Mutating a minibinder against Immunity protein 50

The target was Immunity protein 50 from Paenibacillaceae.

Target sequence: MCEMNPYLYGEIIPSTSIGEYRLGIKLNELLNGIDVEYTLKKSRSNTFTHVVDIEGMSFFFDFSTELLIQITVSSGYKGKYKGLIGIGSILIEYKDQISYQLDKEDNDCGLFLPNAPGMWIQTAKWGDDNAPIELISVNKIHKNW

Starting binder: NINLDMFASVEDALDYLQELFDEPPKVRYGIKLVKAIAKVPSYRDPLIERLEYIIKNSKDENVVNLSKKLVAEVKALL

Here is the predicted structure of the unmutated complex.
């Protein structure tokens, strides 16, 4: 069923991990665990040192600590948060099961789960819970940004 | 936490802002950068000019709408 790319089916766990990939690991630890083709780009940004891309997933390494601080899933990703929502889900259909609200810190561009911090959701029309989810990011909860 | 000291100029920071807004997973870092730049009064006019450029030229209507909101917020500081 999912045999071609099983990594696309990993559970989304806020502030912690997506599938087998855990926030807080080093670049070499990530690369040793990837069994598919990837691109590695050294960023000269003030936010990230490196970005690693595989189909459906991106991995962002913190500029100051050089640890994995954000994993983002996008088109093609099949895994879900609690088996309920993932890429393509429409949040308003789950309003009785999942508490979510607009992220005022991001000018209402995305949504977060107040009961499960460390996960950020962006829909096709930013801030619209009636548009399909296009991106889900998990992050460590840090005061440095 | 965005440290403006790492940029050689406000124009370098604005170039980075435009890069961040071109990649949806990074947009919220771009928002934080806007707010950091806007704290410096002399940078507000260049910031508004760059955001208006993004409004005119971005193909992503979400980025356009965000940038319009940010322009209004920065103009309120003038």
């Amino acid at each position: 069923m999912c045999e071609m790319n099983p990594y696309l089916y990993g559970e989304i766990i806020p502030s912690t991990s997506i599938g087998e990939y855990r926030l807080g690991i080093k670049l070499n630890e990530l690369l040793n665990g990837i069994d598919v083709e990837y691109t590695l780009k050294k960023s000269r940004s003030n936010t990230f040192t490196h970005v690693v891309d595989i189909e459906g997933m991106s991995f962002f390494f913190d500029f100051s600590t050089e640890l994995l601080i954000q994993i983002t899933v996008s088109s093609g990703y099949k895994g879900k948060y609690k088996g309920l929502i993932g890429i393509g889900s429409i949040l308003i259909e789950y309003k009785d099961q999942i508490s979510y609200q607009l992220d005022k810190e991001d000018n209402d561009c995305g949504l977060f789960l107040p009961n499960a911090p460390g996960m950020w959701i962006q829909t096709a029309k930013w801030g619209d819970d009636n548009a399909p989810i296009e991106l889900i990011s998990v992050n460590k909860i840090h005061k440095n940004w | 936490n965005i440290n403006l000291d790492m940029f050689a100029s406000v124009e370098d920071a604005l170039d980075y802002l435009q890069e961040l807004f071109d990649e949806p997973p990074k947009v919220r870092y771009g928002i934080k950068l806007v707010k950091a730049i806007a704290k410096v009064p002399s940078y507000r006019d260049p910031l508004i000019e760059r955001l208006e450029y993004i409004i005119k030229n971005s193909k992503d209507e979400n980025v356009v709408n965000l940038s319009k909101k940010l322009v209004a917020e920065v103009k309120a500081l003038l």

All structures and outcomes here come from computational predictions assessed at the interface; none was measured.

1. With Met6→Gly, Pro25→His and Tyr29→Phe, the binder was predicted to hold the target about as tightly as its parent, the starting design. Gly6 gave up packing against target Asn46 and Phe63, while His25 stayed against target Phe60 and Leu135. Positions 25 and 29 both lost hydrogen bonds to target Gln70, but Phe29 settled against target Thr49 and Phe60. New contacts from binder Ile2, Asn3 and Phe7 may have offset the losses. The parent was kept.

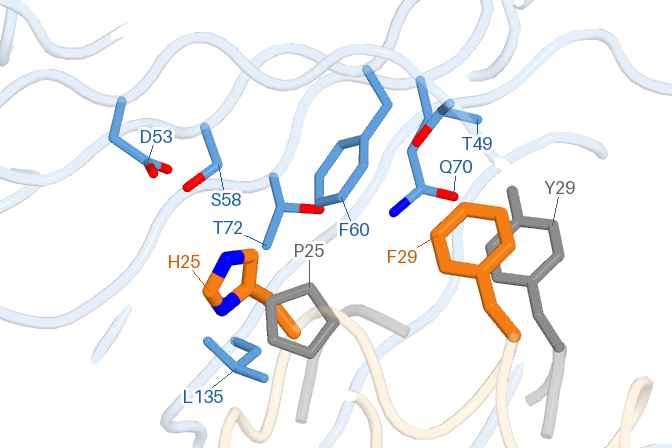
Tyr29→Phe and Pro25→His near target Thr49, Phe60 and Gln70, with old side chains gray, new ones orange and target residues blue. These views use one predicted model apiece and draw its polar contacts as dashes; the text follows the consensus of the predictions, so the two can differ.

2. For the Asn1→Arg, Tyr29→Met and Asn62→Ala mutant, modelled binding was far worse. It could not be placed reliably on the target. In the parent, Tyr29 hydrogen-bonded to target Gln70, and Asn62 to the backbone of target Ala124 and Trp126. Their replacements lack those polar groups, a plausible cause, although no single mutation could be blamed.

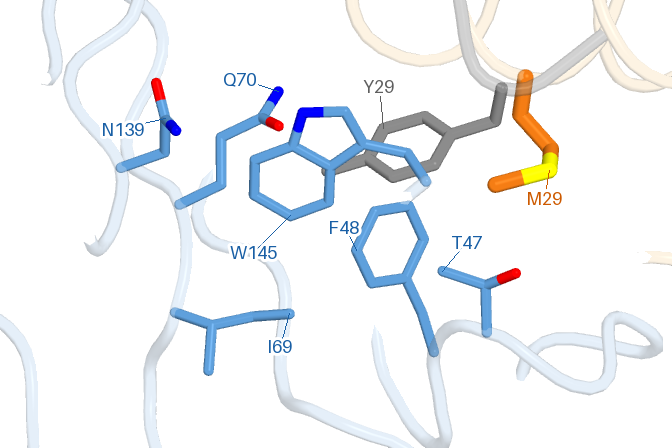
Tyr29→Met near target Phe48, Gln70 and Trp145.

3. Against the parent, the Pro24→Trp and Asn62→Leu mutant ranked far lower for predicted binding. Again, no dependable complex emerged. Leucine is close to asparagine in size but cannot reproduce its side-chain hydrogen bonds, and tryptophan added bulk where Pro24 had only grazed the target. Either could have been responsible.

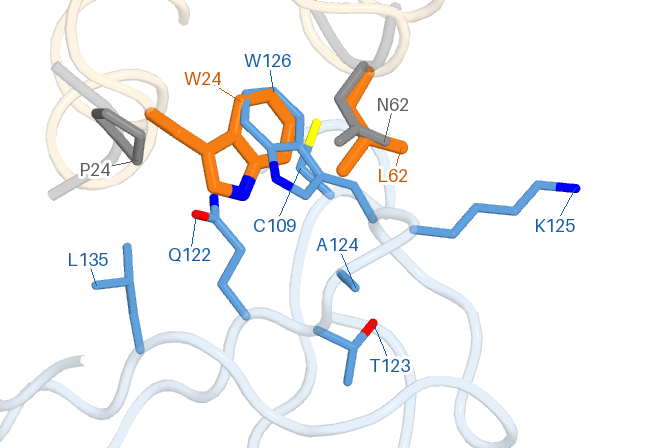
Pro24→Trp and Asn62→Leu laid onto the parent's pose, near target Gln122, Ala124 and Trp126.

4. With Tyr29→Asp in place, predicted binding fell. Tyrosine had rested against target Thr47, Phe48 and Trp145 and hydrogen-bonded to target Gln70, whereas aspartate hardly reached the surface. Binder Arg28 also traded its bond to target Asn139 for a salt bridge with target Asp103. A short, charged side chain probably suited this aromatic patch poorly.

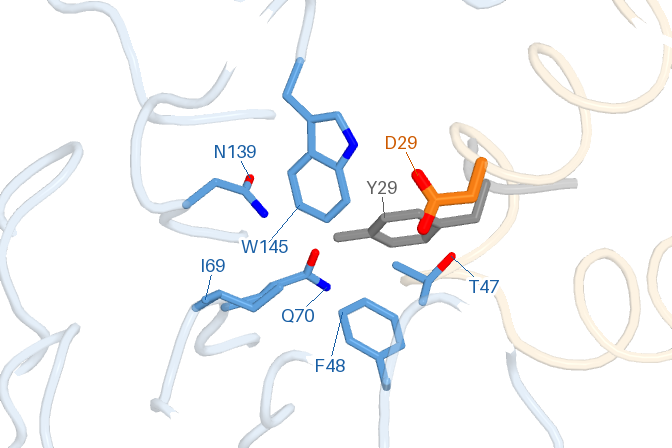
Tyr29→Asp near target Thr47, Phe48, Gln70 and Trp145.

5. According to the prediction, the Met6→Ala and Val34→Ala mutant bound better than the parent. Ala6, in the N-terminal loop, kept methionine's contact with target Asn46 but not Phe63, and position 34 had no consistent contact either way. The benefit may have been indirect: binder Glu19 gained a salt bridge to target Arg44, while binder Arg28 and Lys69 gained hydrogen bonds to the target's Gln70 and Asn107 backbone, respectively. This became the parent.

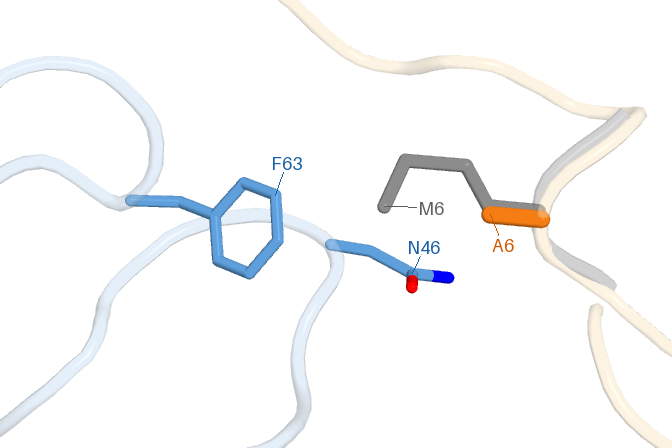
Met6→Ala near target Asn46 and Phe63.

6. When Lys26→Phe was made, computed affinity slipped. This helix 2 position stayed on target Phe60 but exchanged target Phe48 for Val51. Although other binder residues picked up target Phe48, binder Pro25 lost its contacts with target Gln70 and Thr72, suggesting that the ring disturbed how the helix sat.

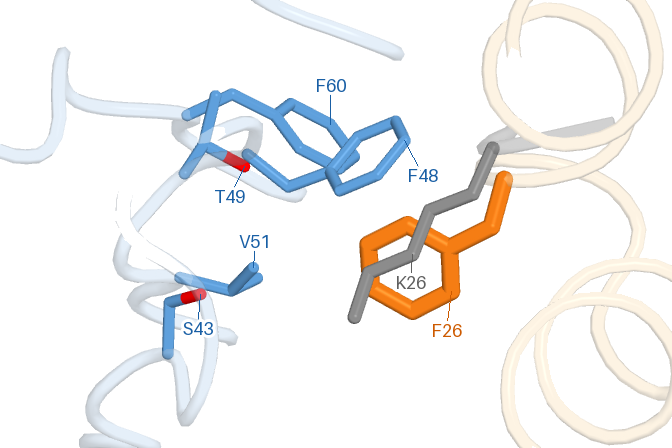
Lys26→Phe near target Phe48, Val51 and Phe60.

7. With Pro25→Val and Leu66→Val, the binder was predicted to bind less tightly. Val25 kept target Phe60 and Thr72 but lost target Leu135 and the hydrogen bond to target Gln70. On helix 4, the shorter Val66 still met target Cys109 and Trp126 but no longer Asn107. Thinner packing at either site could explain the decline.

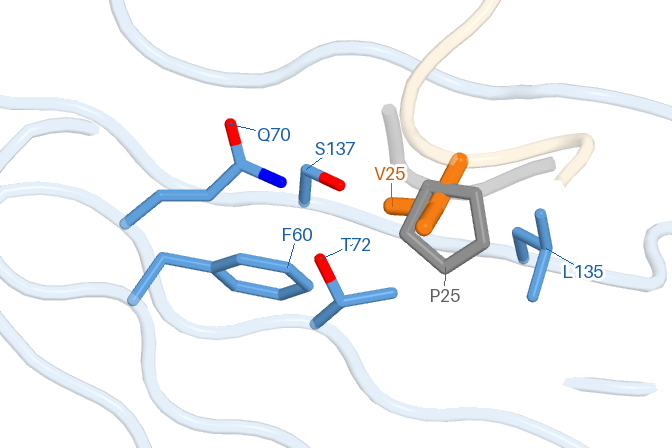
Pro25→Val near target Phe60, Thr72 and Leu135.

8. For the Glu19→Leu and Lys32→Leu mutant, the modelled interface bound worse. Glu19 had formed a salt bridge with target Arg44, and Lys32 had lain against target Trp145. Neither leucine found a lasting partner, so the added hydrophobic surface apparently brought nothing in return.

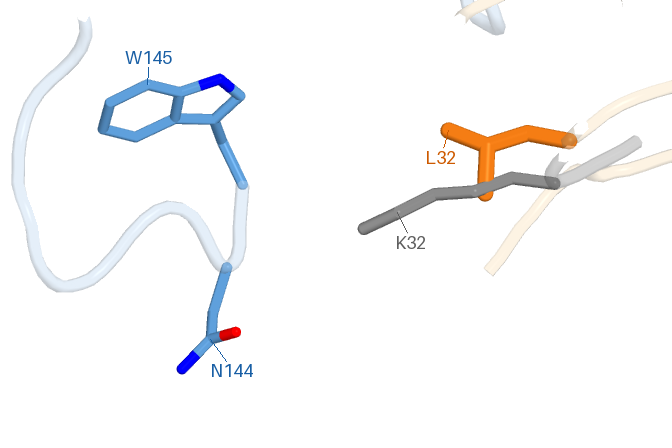
Lys32→Leu near target Asn144 and Trp145.

9. Compared with the parent, the Phe7→Asn, Glu19→Asp and Lys69→Tyr mutant ranked far lower for predicted binding. Asn7 lost the ring's packing against target Asn46. Asp19 kept the charge but, being a carbon shorter, only brushed target Arg44. Tyr69 leaned on target Asn107 without lysine's hydrogen bond to its backbone. These losses may have added up.

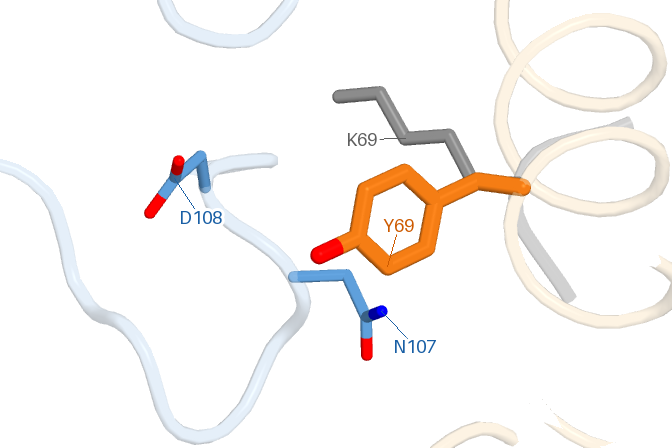
Lys69→Tyr near target Asn107 and Asp108.

10. With Asp12→Glu in place, computed binding stayed about level. Neither acid made sustained contact with the target from this spot on helix 1, which fits the lack of effect. The parent remained unchanged.

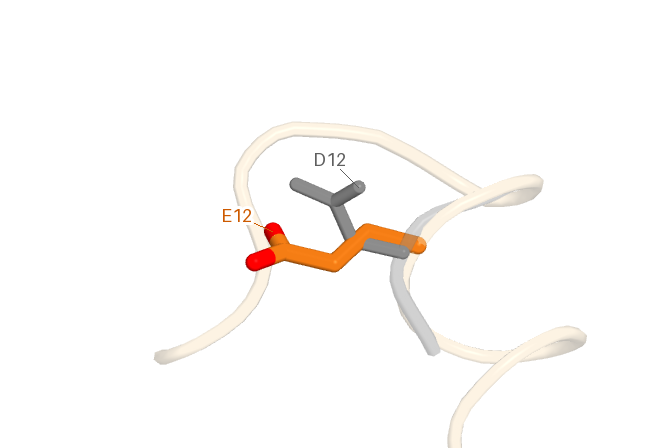
Asp12→Glu, with no target residue close enough to draw.

11. The Lys26→Leu, Arg28→Ile and Lys35→Arg mutant was predicted to bind worse than the parent. Leu26 retained target Phe60 but lost Phe48. Ile28 kept only target Trp120, giving up arginine's other packing and its hydrogen bonds to target Gln70 and Asn139. Arg35 did not reproduce lysine's bonds to target Glu105 and Asn107. Together, the changes suggest that helix 2 relied partly on polar contacts.

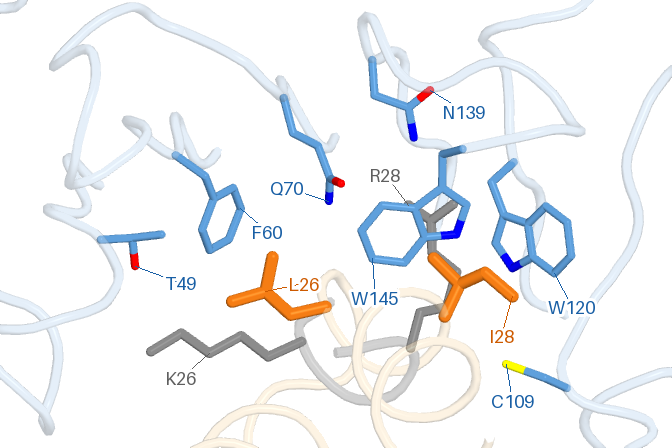
Arg28→Ile and Lys26→Leu near target Phe60, Gln70, Trp120 and Asn139.

12. When Pro24→Trp was made alone, predicted affinity dropped sharply. Proline had scarcely met the target, while tryptophan pressed against target Thr72, Ser74 and Leu135. However, binder Pro25 and Arg28 lost their hydrogen bonds to target Gln70, and Arg28 also let go of target Asn139. The large ring probably unseated the start of helix 2, and new salt bridges elsewhere did not compensate.

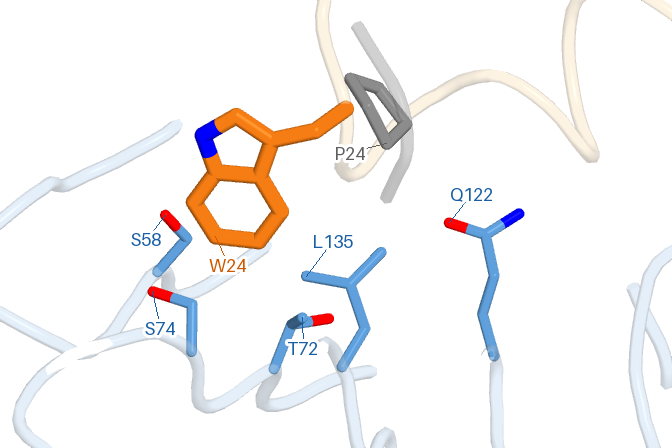
Pro24→Trp near target Thr72, Ser74 and Leu135.

13. With Asn1→Arg and Phe7→Tyr, the binder was expected to bind about as tightly as before. Arg1 turned a glancing contact into a salt bridge with target Asp62 and packing against target Trp145, while Tyr7 met target Asn46 as phenylalanine had. A salt bridge at a presumably mobile chain end may be worth little. Neither mutation was carried forward.

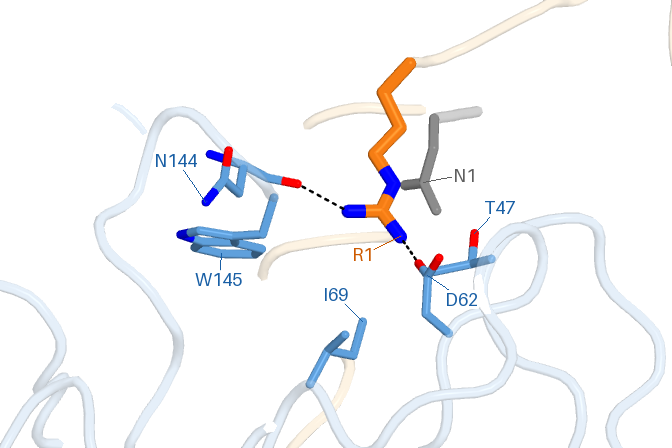
Asn1→Arg near target Asp62 and Trp145.

14. For the Tyr16→Phe, Pro24→Lys and Tyr29→Phe mutant, modelled binding was worse. Without hydroxyls, positions 16 and 29 lost their hydrogen bonds to target Thr47 and Gln70, though both rings still met target aromatics. Lys24 paired with target Glu134, and binder Arg28 with target Asp103 and Asp106, but binder Pro25 and Arg28 no longer bonded to target Gln70. Losing hold of that glutamine may have outweighed the new charge pairs.

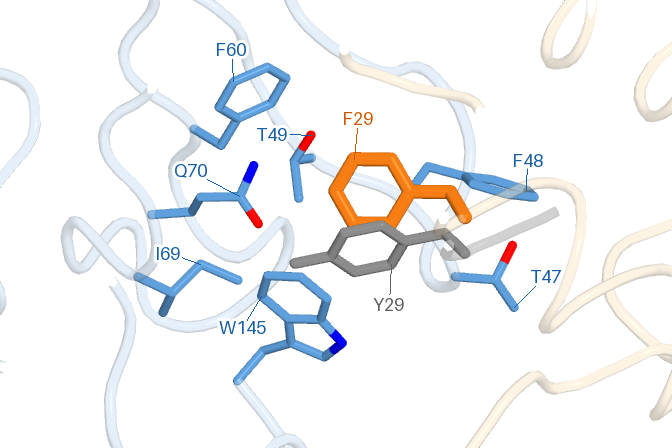
Tyr29→Phe near target Phe48, Phe60, Gln70 and Trp145.

15. Set against the parent, the Arg28→Trp and Tyr29→Phe mutant ranked lower for computed binding. Trp28 lay against target Lys143, leaving arginine's site around target Asp106, Trp120 and Asn139. Phe29 packed against target Phe48, Thr49, Phe60 and Gln70 without a hydrogen bond. Since mutant 1 tolerated Phe29, losing arginine seemed the likelier cause, though it was not tested alone.

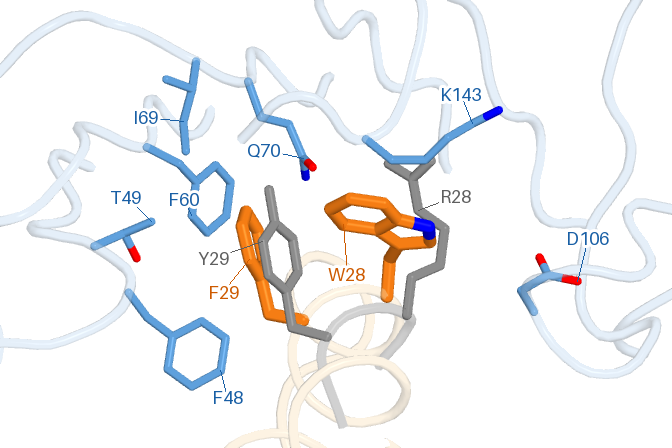
Arg28→Trp and Tyr29→Phe near target Phe48, Gln70, Asp106 and Lys143.

16. With Asp12→Glu, Phe21→Leu and Tyr43→His in place, predicted binding rose. None of these positions, on helices 1 and 3, consistently touched the target before or after, so the contacts did not explain the gain. Asp12→Glu alone had been neutral, which points to the other mutations or to the combination. This mutant became the parent.

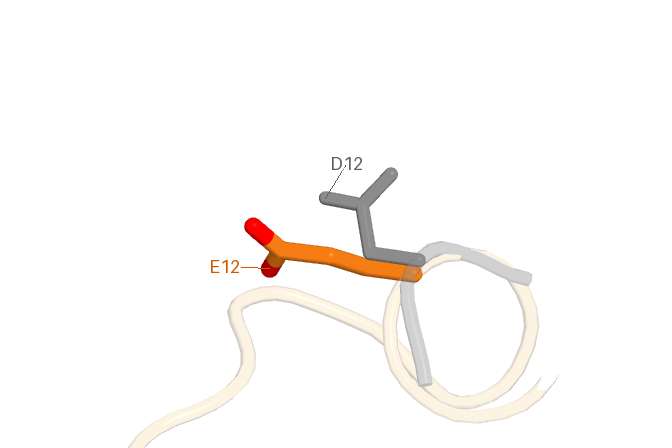
Asp12→Glu, with no target residue within drawing range.

17. In the prediction, the Pro25→Lys mutant bound better than the parent. Lysine kept proline's packing against target Phe60 and exchanged contacts with target Gln70, Thr72 and Leu135 for a salt bridge to target Asp53 and a hydrogen bond to target Ser58. It probably suited these strands because its carbon chain could cover the ring while its amine reached the acid, a pairing that neither histidine nor valine had made. The mutation was carried forward.

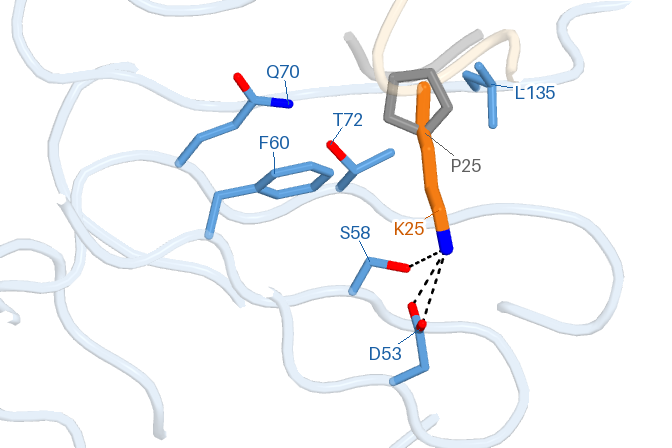
Pro25→Lys near target Asp53, Ser58 and Phe60.

18. When Pro24→Ile, Arg28→Gly and Val63→Trp were made, computed affinity fell steeply. The binder shifted on the target. Position 24 left target Trp126, which Trp63 now contacted more fully than valine had. Gly28 offered only a backbone hydrogen bond to target Asp106, and binder Lys25 lost its salt bridge to target Asp53. Removing arginine or proline, or adding bulk at position 63, could each have caused the shift.

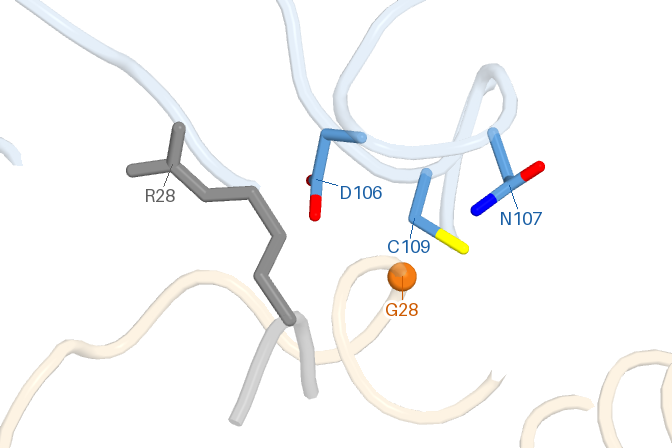
Arg28→Gly near target Asp106, Asn107 and Cys109, with the parent laid onto the mutant's pose.

The best design was mutant 17, predicted to bind far better than the start, with a confidently modelled interface. It carried Met6→Ala, Asp12→Glu, Phe21→Leu, Pro25→Lys, Val34→Ala and Tyr43→His.

Final binder: NINLDAFASVEEALDYLQELLDEPKKVRYGIKLAKAIAKVPSHRDPLIERLEYIIKNSKDENVVNLSKKLVAEVKALL

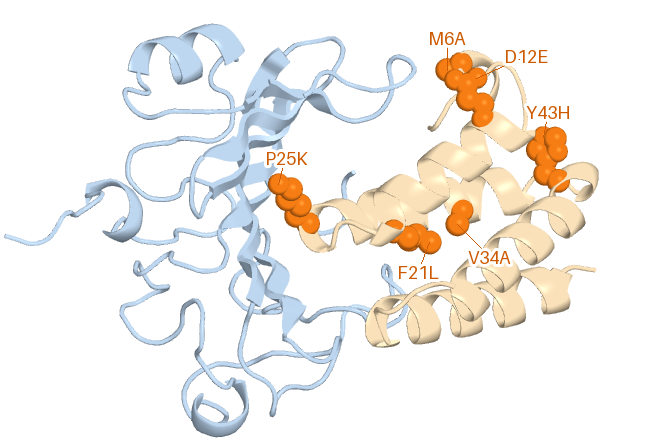
The final complex, with the target pale blue, the binder pale orange and side chains that differ from the start as orange spheres.

The predictions favored an interface centered on helix 2, using side chains that combine packing with a polar tip. These were lysine at 25 for target Asp53, Ser58 and Phe60, arginine at 28 for target Asp106, Trp120 and Asn139, and an aromatic at 29, probably best as tyrosine, for target Phe48, Gln70 and Trp145. Lysine at 26 fared better than phenylalanine, and proline at 24 far better than tryptophan.

Evidence for the supporting positions came only from combined mutations. It favored keeping Glu19 long enough to reach a basic target residue (Lys41 in the final complex), Lys32 against target Trp145, and Lys35 bonded to target Asn107. On helix 4, it favored Asn62, Leu66 and Lys69 against the target loops carrying Trp126 and Asn107.

The predictions argued against a bulky residue at 24, a short acid at 29 and, in most combinations, replacing polar interface side chains with hydrophobic ones. Extra packing or salt bridges did not reliably make up for the contacts they displaced.